The starting design was a 68-residue minibinder modelled against tRNA pseudouridine synthase B from Eubacteriales.

Target sequence: MNGILNVLKPAGMTSHDVVNFIRRLTGQKKAGHTGTLDPGAAGVLPVCLGKATRIIEYLYDNKSYRAEATLGISTTTQDAFGKVIHRSSWDNIDLTYIQGCLSSFTGKIEQIPPMTSAIKHQGKKLYELARAGIDVEREPRTVYIDKIKIVHYYPGKINCPPRIIFDVGCSAGTYIRTLCNDLGEKLGCGAFMSYLLRTRAGVFSINETLTLEELVELKDNGRLESVLVSMSSALSHLPVAVVQNSDIKLVSCGNRLRLPVNSFNCKPTADLRVRIESNAGLLAIGAISVPTDSPEHYLLQPVKVLV

Starting binder sequence: MTDEEFEEEAKRLARKAENAKTKEEQVKAQQKLLKLKIEMQDRFDIDIDFDFDKSFRIKKITLKIEKY

Folding the sequences together gives this model.
Amino acid sequence: MNGILNVLKPAGMTSHDVVNFIRRLTGQKKAGHTGTLDPGAAGVLPVCLGKATRIIEYLYDNKSYRAEATLGISTTTQDAFGKVIHRSSWDNIDLTYIQGCLSSFTGKIEQIPPMTSAIKHQGKKLYELARAGIDVEREPRTVYIDKIKIVHYYPGKINCPPRIIFDVGCSAGTYIRTLCNDLGEKLGCGAFMSYLLRTRAGVFSINETLTLEELVELKDNGRLESVLVSMSSALSHLPVAVVQNSDIKLVSCGNRLRLPVNSFNCKPTADLRVRIESNAGLLAIGAISVPTDSPEHYLLQPVKVLV
Amino acid sequence: MTDEEFEEEAKRLARKAENAKTKEEQVKAQQKLLKLKIEMQDRFDIDIDFDFDKSFRIKKITLKIEKY
Repeated sequence: MNGILNVLKPAGMTSHDVVNFIRRLTGQKKAGHTGTLDPGAAGVLPVCLGKATRIIEYLYDNKSYRAEATLGISTTTQDAFGKVIHRSSWDNIDLTYIQGCLSSFTGKIEQIPPMTSAIKHQGKKLYELARAGIDVEREPRTVYIDKIKIVHYYPGKINCPPRIIFDVGCSAGTYIRTLCNDLGEKLGCGAFMSYLLRTRAGVFSINETLTLEELVELKDNGRLESVLVSMSSALSHLPVAVVQNSDIKLVSCGNRLRLPVNSFNCKPTADLRVRIESNAGLLAIGAISVPTDSPEHYLLQPVKVLV
Repeated sequence: MTDEEFEEEAKRLARKAENAKTKEEQVKAQQKLLKLKIEMQDRFDIDIDFDFDKSFRIKKITLKIEKY
């Protein structure tokens, strides 16, 4: 099978556990997810099967989440699984103040990635170093927050810190744990992420997710292929280059083509990728350039052949 | 499903996940609860908070449900 399963990852499984489940279910070793969710998080986890594992880097990769921040406590992991670093009062913290502080994170911001992340430092993942007791200086990373909306506010009580539930849309590589921690620092009381649900990963919505039990039922009924998202559909954010049936062999062999500009629905840019399609469907992903001798043609170089 | 039927079913699934004897039963009940939350998200604000042990077994589920 070639395509993508829109899987609902349960909290308490790793992203790798879900991929292994899908490998056992399908009997296919070629499987991978499109972006890690922390073990304690739930939500959308797209799992690529077969040739779809080769297109992961071309997928639209913005995310949406519903998260909970617990205020007045900070932790080593910036979530509920770490050790408490600090506790503070929240006497002057109210919804208006929270809203004001949270809105300051909209747009282009920098984050220092947590030590408990999959980012590499000199060939090793940060979480591996953290487990060994090694703490390294991390460079800030630019991320983009396109929207934050508070869904609900639970005021604090004696022995019960305040909490907020919020929705956030963001660029790939954004750490919601760090967003919660940085909000707590801006408020002056500390915070950690106590809950996370990924509601969207790129084009994949939580409303269309399948549970592990539903996947088993679909497999047992011979209908698992019917729920695969096609590679073409998953790449719908990419422009298209249309080739003739006579060109299919050239594309499948990785040969450069020279095509009229009207075969494309885009103009070349340095990093642009396109879907190469025929009447038979998706053939490859390609790069386009302008030849030196004609403004009325583009050069099409297949870069990932899928047939 | 009425508002009362939804709230009763959400609480039932949360208790089933908390009391599950196997991780497989826990995952099944958890995912049904998440799906119910997704289905009802236009009518209810639903907060599901999972408290896990180090083995990722559920110790407690805090479920808060408010109608919009």

The binder's second helix lay across target residues Leu8 to Gly12 and Ile206 to Glu213, with several of its side chains hydrogen bonding to the target's backbone. Its first strand ran past a mixed patch that included the target's Arg66, Glu68, Arg163 and Ile165, while the binder's Phe52 and Phe56 rested against target Gly12 and Phe81.

Every structure and every verdict on binding here came from prediction, not measurement. Each variant made one substitution in the incumbent, the best design up to that point.

The first variant, E39K, reversed the charge of the binder's Glu39, a residue of the second helix with no lasting contact with the target. The substitution was predicted to be helpful, and the variant became the incumbent. Lys39 made no consistent contact either, so the contacts did not explain the gain.

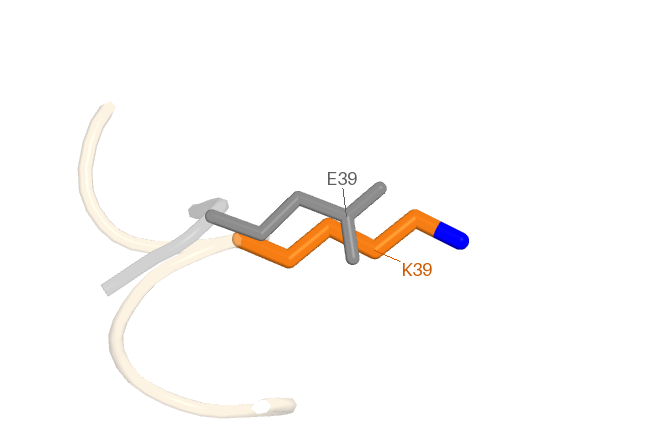
E39K, with the old side chain in gray and the new in orange; target residues, blue in close-ups, were too distant to be drawn here. In every panel, a dashed line is a polar contact in that particular model; the text counts only contacts that most of the models share.

D49Y replaced Asp49 on the binder's first strand, whose carboxylate sat near that of target Glu68. This was predicted to boost binding and was carried forward. Tyr49 hydrogen bonded to target Glu68 and lay against both it and Tyr195, while the binder's Asp47 switched its salt bridge from target Arg163 to Arg66. The likely benefit came from exchanging a repulsion between acids for a hydrogen bond donor and a broad ring.

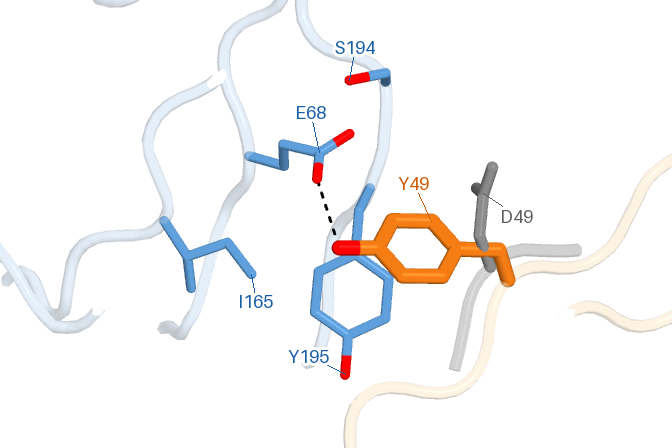
D49Y beside target Glu68, Ile165, Ser194 and Tyr195.

D47E lengthened the binder's Asp47, which paired with target Arg66 and touched Ile165. The change was predicted to be harmless but no improvement, so the incumbent stayed. Glu47 gave up the salt bridge, kept its contact with target Ile165 and reached Tyr154 with a hydrogen bond. The gains and losses may simply have cancelled.

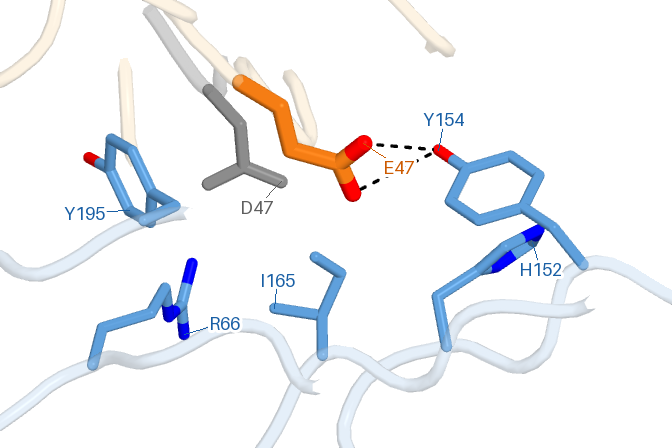
D47E among target Arg66, His152, Tyr154, Ile165 and Tyr195.

On the second helix, K28E put an acid in place of the binder's Lys28, which leaned on target Glu213. The variant was expected to be a much weaker binder and was dropped. Glu28 still touched target Glu213, but now brought negative charges together. That repulsion was the probable cause, a reminder that charge can matter even where the original residue formed no salt bridge.

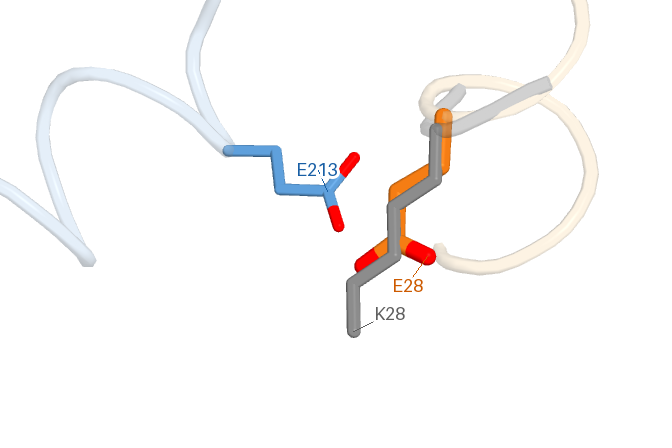
K28E next to target Glu213.

F52I exchanged the ring of the binder's Phe52, in contact with target Ala11, Gly12, Gly40 and Phe81, for a branched aliphatic side chain. Predicted binding was essentially unchanged, and Phe52 was retained. Ile52 kept all of those neighbours except Gly12, although the binder's Phe56 lost touch with target Phe81. This spot apparently could be covered by a hydrophobic side chain without an aromatic ring.

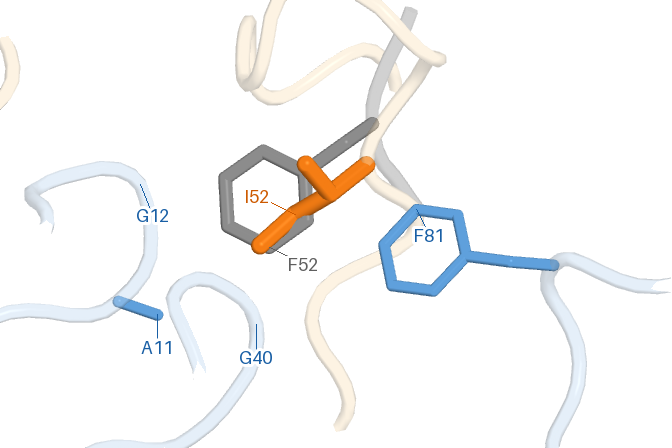
F52I with target Ala11, Gly12, Gly40 and Phe81.

The binder's Lys35 stretched along target Leu8 and Thr211 and hydrogen bonded to both the backbone and the side chain of Thr209. Replacing it, in K35F, was predicted to be very harmful, and the variant was discarded. It could not be placed on the target with confidence, so no new contacts could be trusted. Plausibly, a rigid ring with no hydrogen bond donor was a poor substitute for a slender chain ending in an amine.

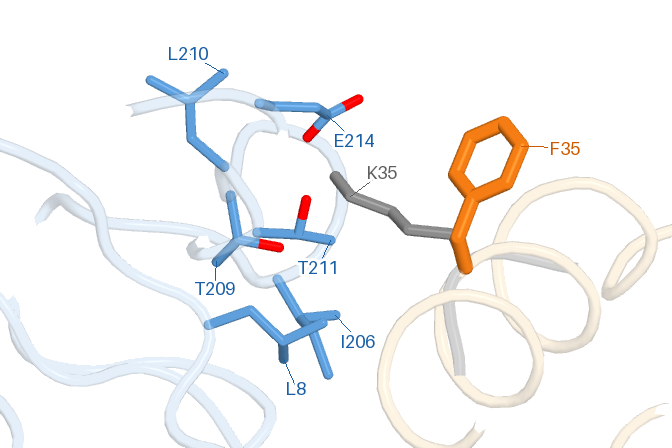
K35F, laid onto the incumbent's pose, with target Leu8, Thr209, Thr211 and Glu214.

Q30A trimmed the binder's Gln30, which lay over target Pro10 and Ala11 and hydrogen bonded to the Ala11 backbone. This was predicted to diminish binding sharply, and the incumbent stood. Ala30 had no dependable contact with the target. A methyl group was presumably too short to supply the packing, and it could not replace the hydrogen bond.

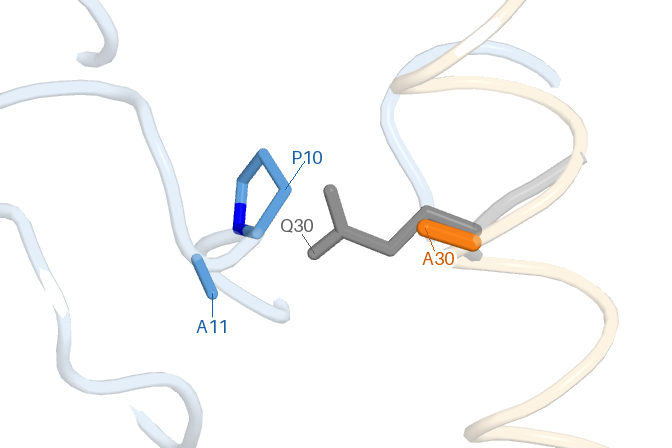
Q30A facing target Pro10 and Ala11.

About a helical turn away, V27H altered the binder's Val27, which nestled against target Pro10 and Met13. The result was expected to be a weaker binder and was not kept. His27 touched the same residues, but the binder's Lys23 lost its hydrogen bond to the backbone of target Gly12. The larger, more polar ring may have disturbed the seating of this end of the helix.

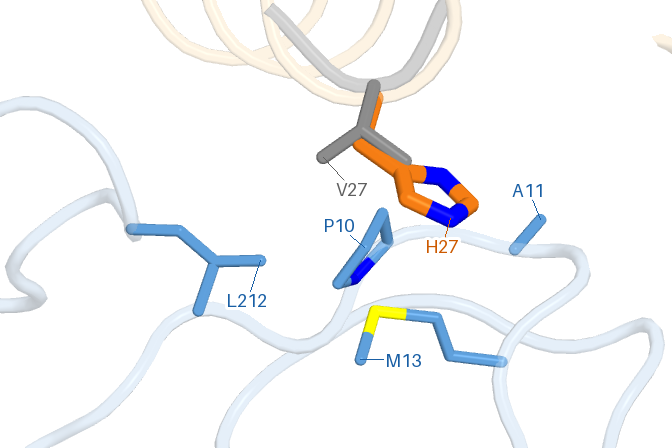
V27H near target Pro10, Ala11, Met13 and Leu212.

K35Q placed a neutral amide where the binder's Lys35 touched target Leu8 and Thr211 and bonded to Thr209. The substitution was predicted to diminish binding greatly, so lysine remained. No reliable bound arrangement emerged, leaving no contacts to inspect. Polarity alone seemed insufficient here, which suggested that lysine's reach, its charge or both mattered.

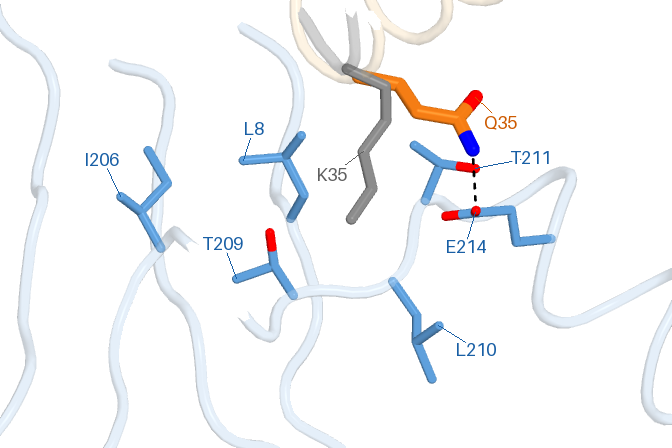
K35Q with target Leu8, Ile206, Thr209, Thr211 and Glu214.

The binder's Gln31 hydrogen bonded to the backbone of target Leu8 and Leu212 while fitting against Pro10 and Thr211. Q31M, which gave it a nonpolar side chain of similar length, was predicted to be severely harmful and was rejected. Met31 sat against target Leu8, Pro10 and Thr211, but the hydrogen bonds were gone, as was the bond from binder Lys35 to the side chain of target Thr209. Filling the space probably could not make up for leaving backbone groups without a partner.

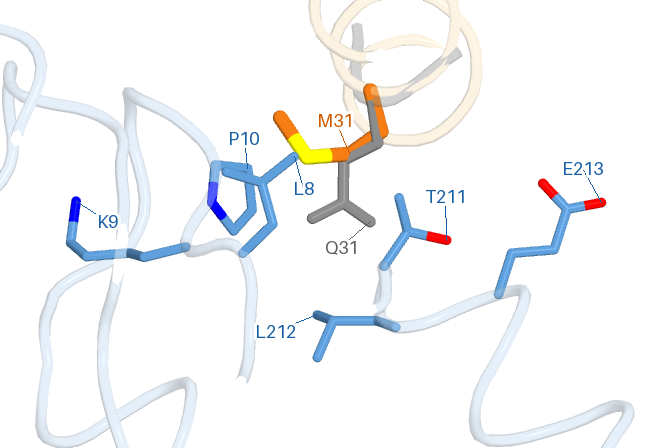
Q31M between target Leu8 to Pro10 and Thr211 to Glu213.

I38Y enlarged the binder's Ile38, which rested on target Ile206 and Asn207. A far weaker binder was expected from this change, and isoleucine stayed. Tyr38 touched target Leu197 and Ile206 but no longer Asn207. Elsewhere, binder Lys35 lost its bond to the side chain of target Thr209, and binder Asp45 its salt bridge to target Arg66. The bulky ring may have shifted the binder enough to upset both helix and strand.

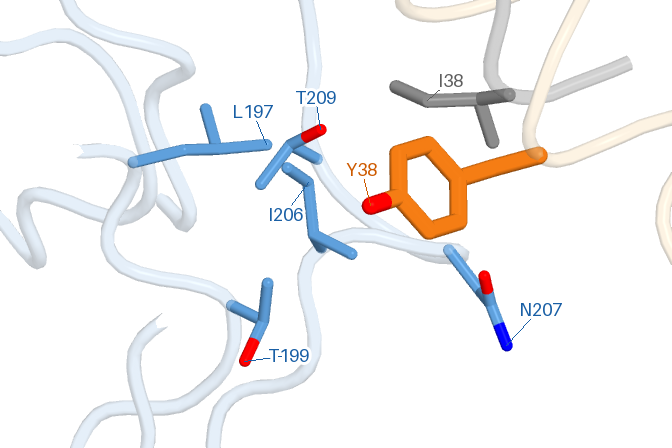
I38Y among target Leu197, Thr199, Ile206, Asn207 and Thr209.

V27M put a longer, flexible side chain in place of the binder's Val27, the neighbour of target Pro10 and Met13. It was predicted to be harmful and was set aside. Met27 kept target Pro10 but traded Met13 for Gly12, and binder Lys35 again lost its side-chain bond to target Thr209. Taken with the histidine variant, this suggested a preference for something compact, since hydrophobicity alone did not suffice.

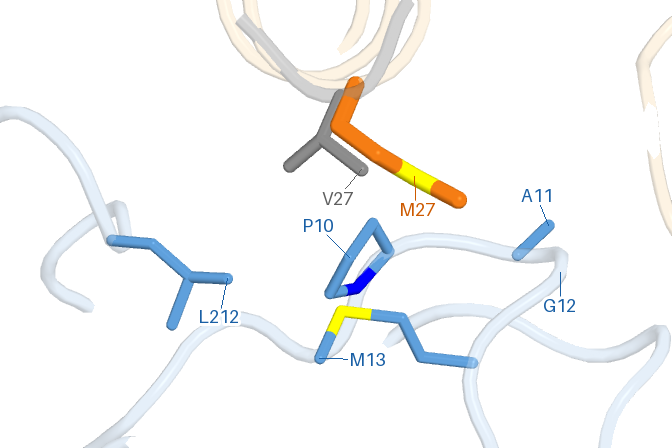
V27M beside target Pro10, Ala11, Gly12 and Met13.

D47V removed the charge of the binder's Asp47, which still formed a salt bridge with target Arg66 and touched Ile165. This variant was expected to be a stronger binder and became the incumbent. Val47 settled against target Ile165 and Tyr195. The binder's Tyr49 left target Tyr195 and gained a hydrogen bond to Arg163, while binder Lys64 and Glu66 came into contact with target Tyr154. A nonpolar side chain likely suited this surface better than either acid, particularly as binder Asp45 already paired with target Arg66.

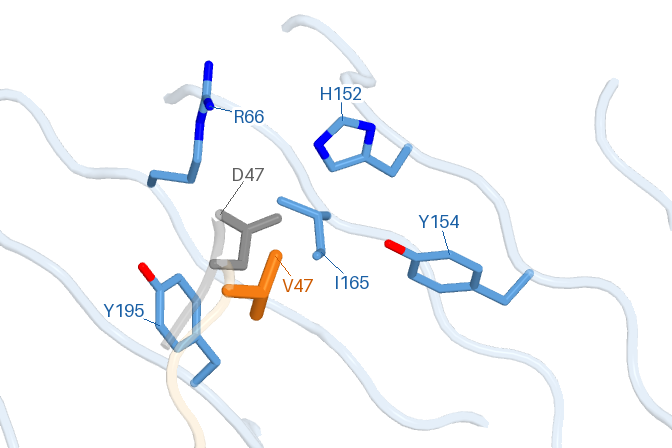
D47V with target Arg66, His152, Tyr154, Ile165 and Tyr195.

K35L introduced a branched hydrophobic residue at the binder's Lys35, which still spanned target Leu8 and Thr211 and bonded to Thr209. It was predicted to diminish binding and was not adopted. Leu35 touched only target Thr211. The penalty was milder than with phenylalanine or glutamine, though against a different incumbent, and all three results were consistent with a need for lysine's length and charged, hydrogen bonding tip.

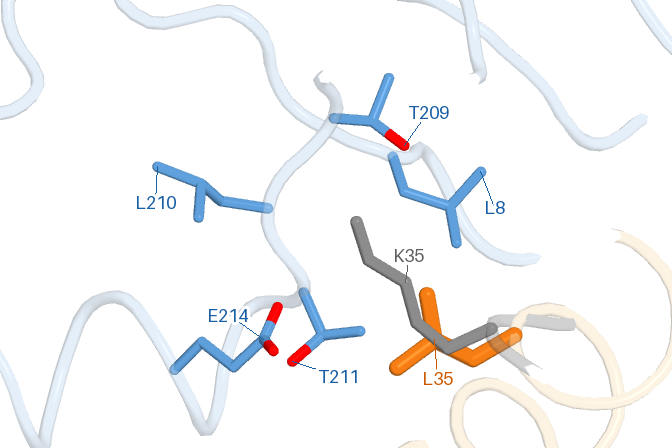
K35L near target Leu8, Thr209, Leu210, Thr211 and Glu214.

V47L added a carbon to the binder's Val47, which lay on target Ile165 and Tyr195. The substitution was predicted to be neutral, so valine was kept. Leu47 held those contacts and also reached target Tyr154, and binder Tyr49 regained target Tyr195. Nonpolar character seemed to count for more here than exact size, and added contacts did not guarantee a better prediction.

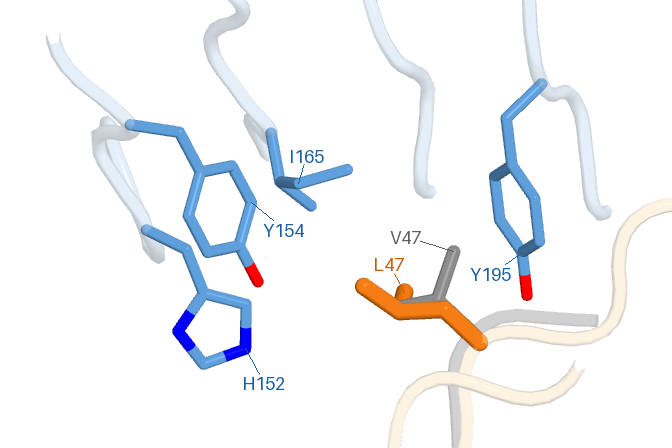
V47L against target His152, Tyr154, Ile165 and Tyr195.

The best design overall combined E39K, D49Y and D47V. It was expected to be a much stronger binder than the starting design, and its interface was modelled with confidence.

Final binder sequence: MTDEEFEEEAKRLARKAENAKTKEEQVKAQQKLLKLKIKMQDRFDIVIYFDFDKSFRIKKITLKIEKY

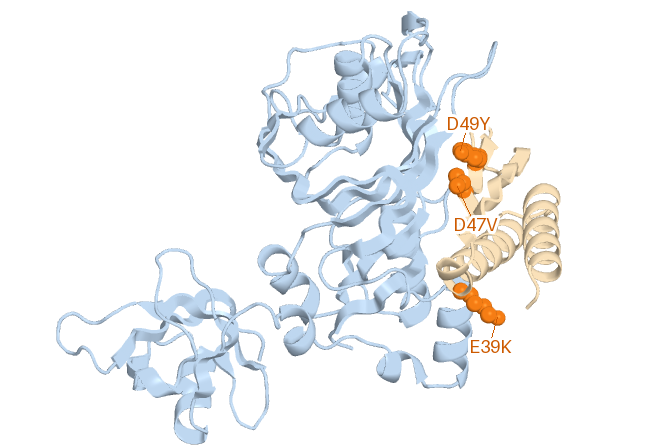
The final complex, with the target in pale blue, the binder in pale orange, and the side chains introduced by E39K, D47V and D49Y as orange spheres.

For this target, the predictions favored a binder anchored by long polar side chains on its second helix: Gln30 for the backbone of target Ala11, Gln31 for that of target Leu8 and Leu212, and Lys35 for target Thr209. Around these, they preferred the binder's compact Val27 and Ile38 to larger replacements, and lysine to glutamate at position 28, facing target Glu213. Lysine was also preferred at binder position 39, for no reason evident in the contacts.

On the binder's first strand, they favored valine or leucine at position 47, over target Ile165 and Tyr195, and tyrosine at position 49 to hydrogen bond with target Glu68, while position 52 accepted phenylalanine or isoleucine. They disfavored placing an acid beside target Glu68 or Glu213, adding bulk at binder positions 27 and 38, and giving up the helix's hydrogen bonds to the target backbone, even in exchange for hydrophobic contact.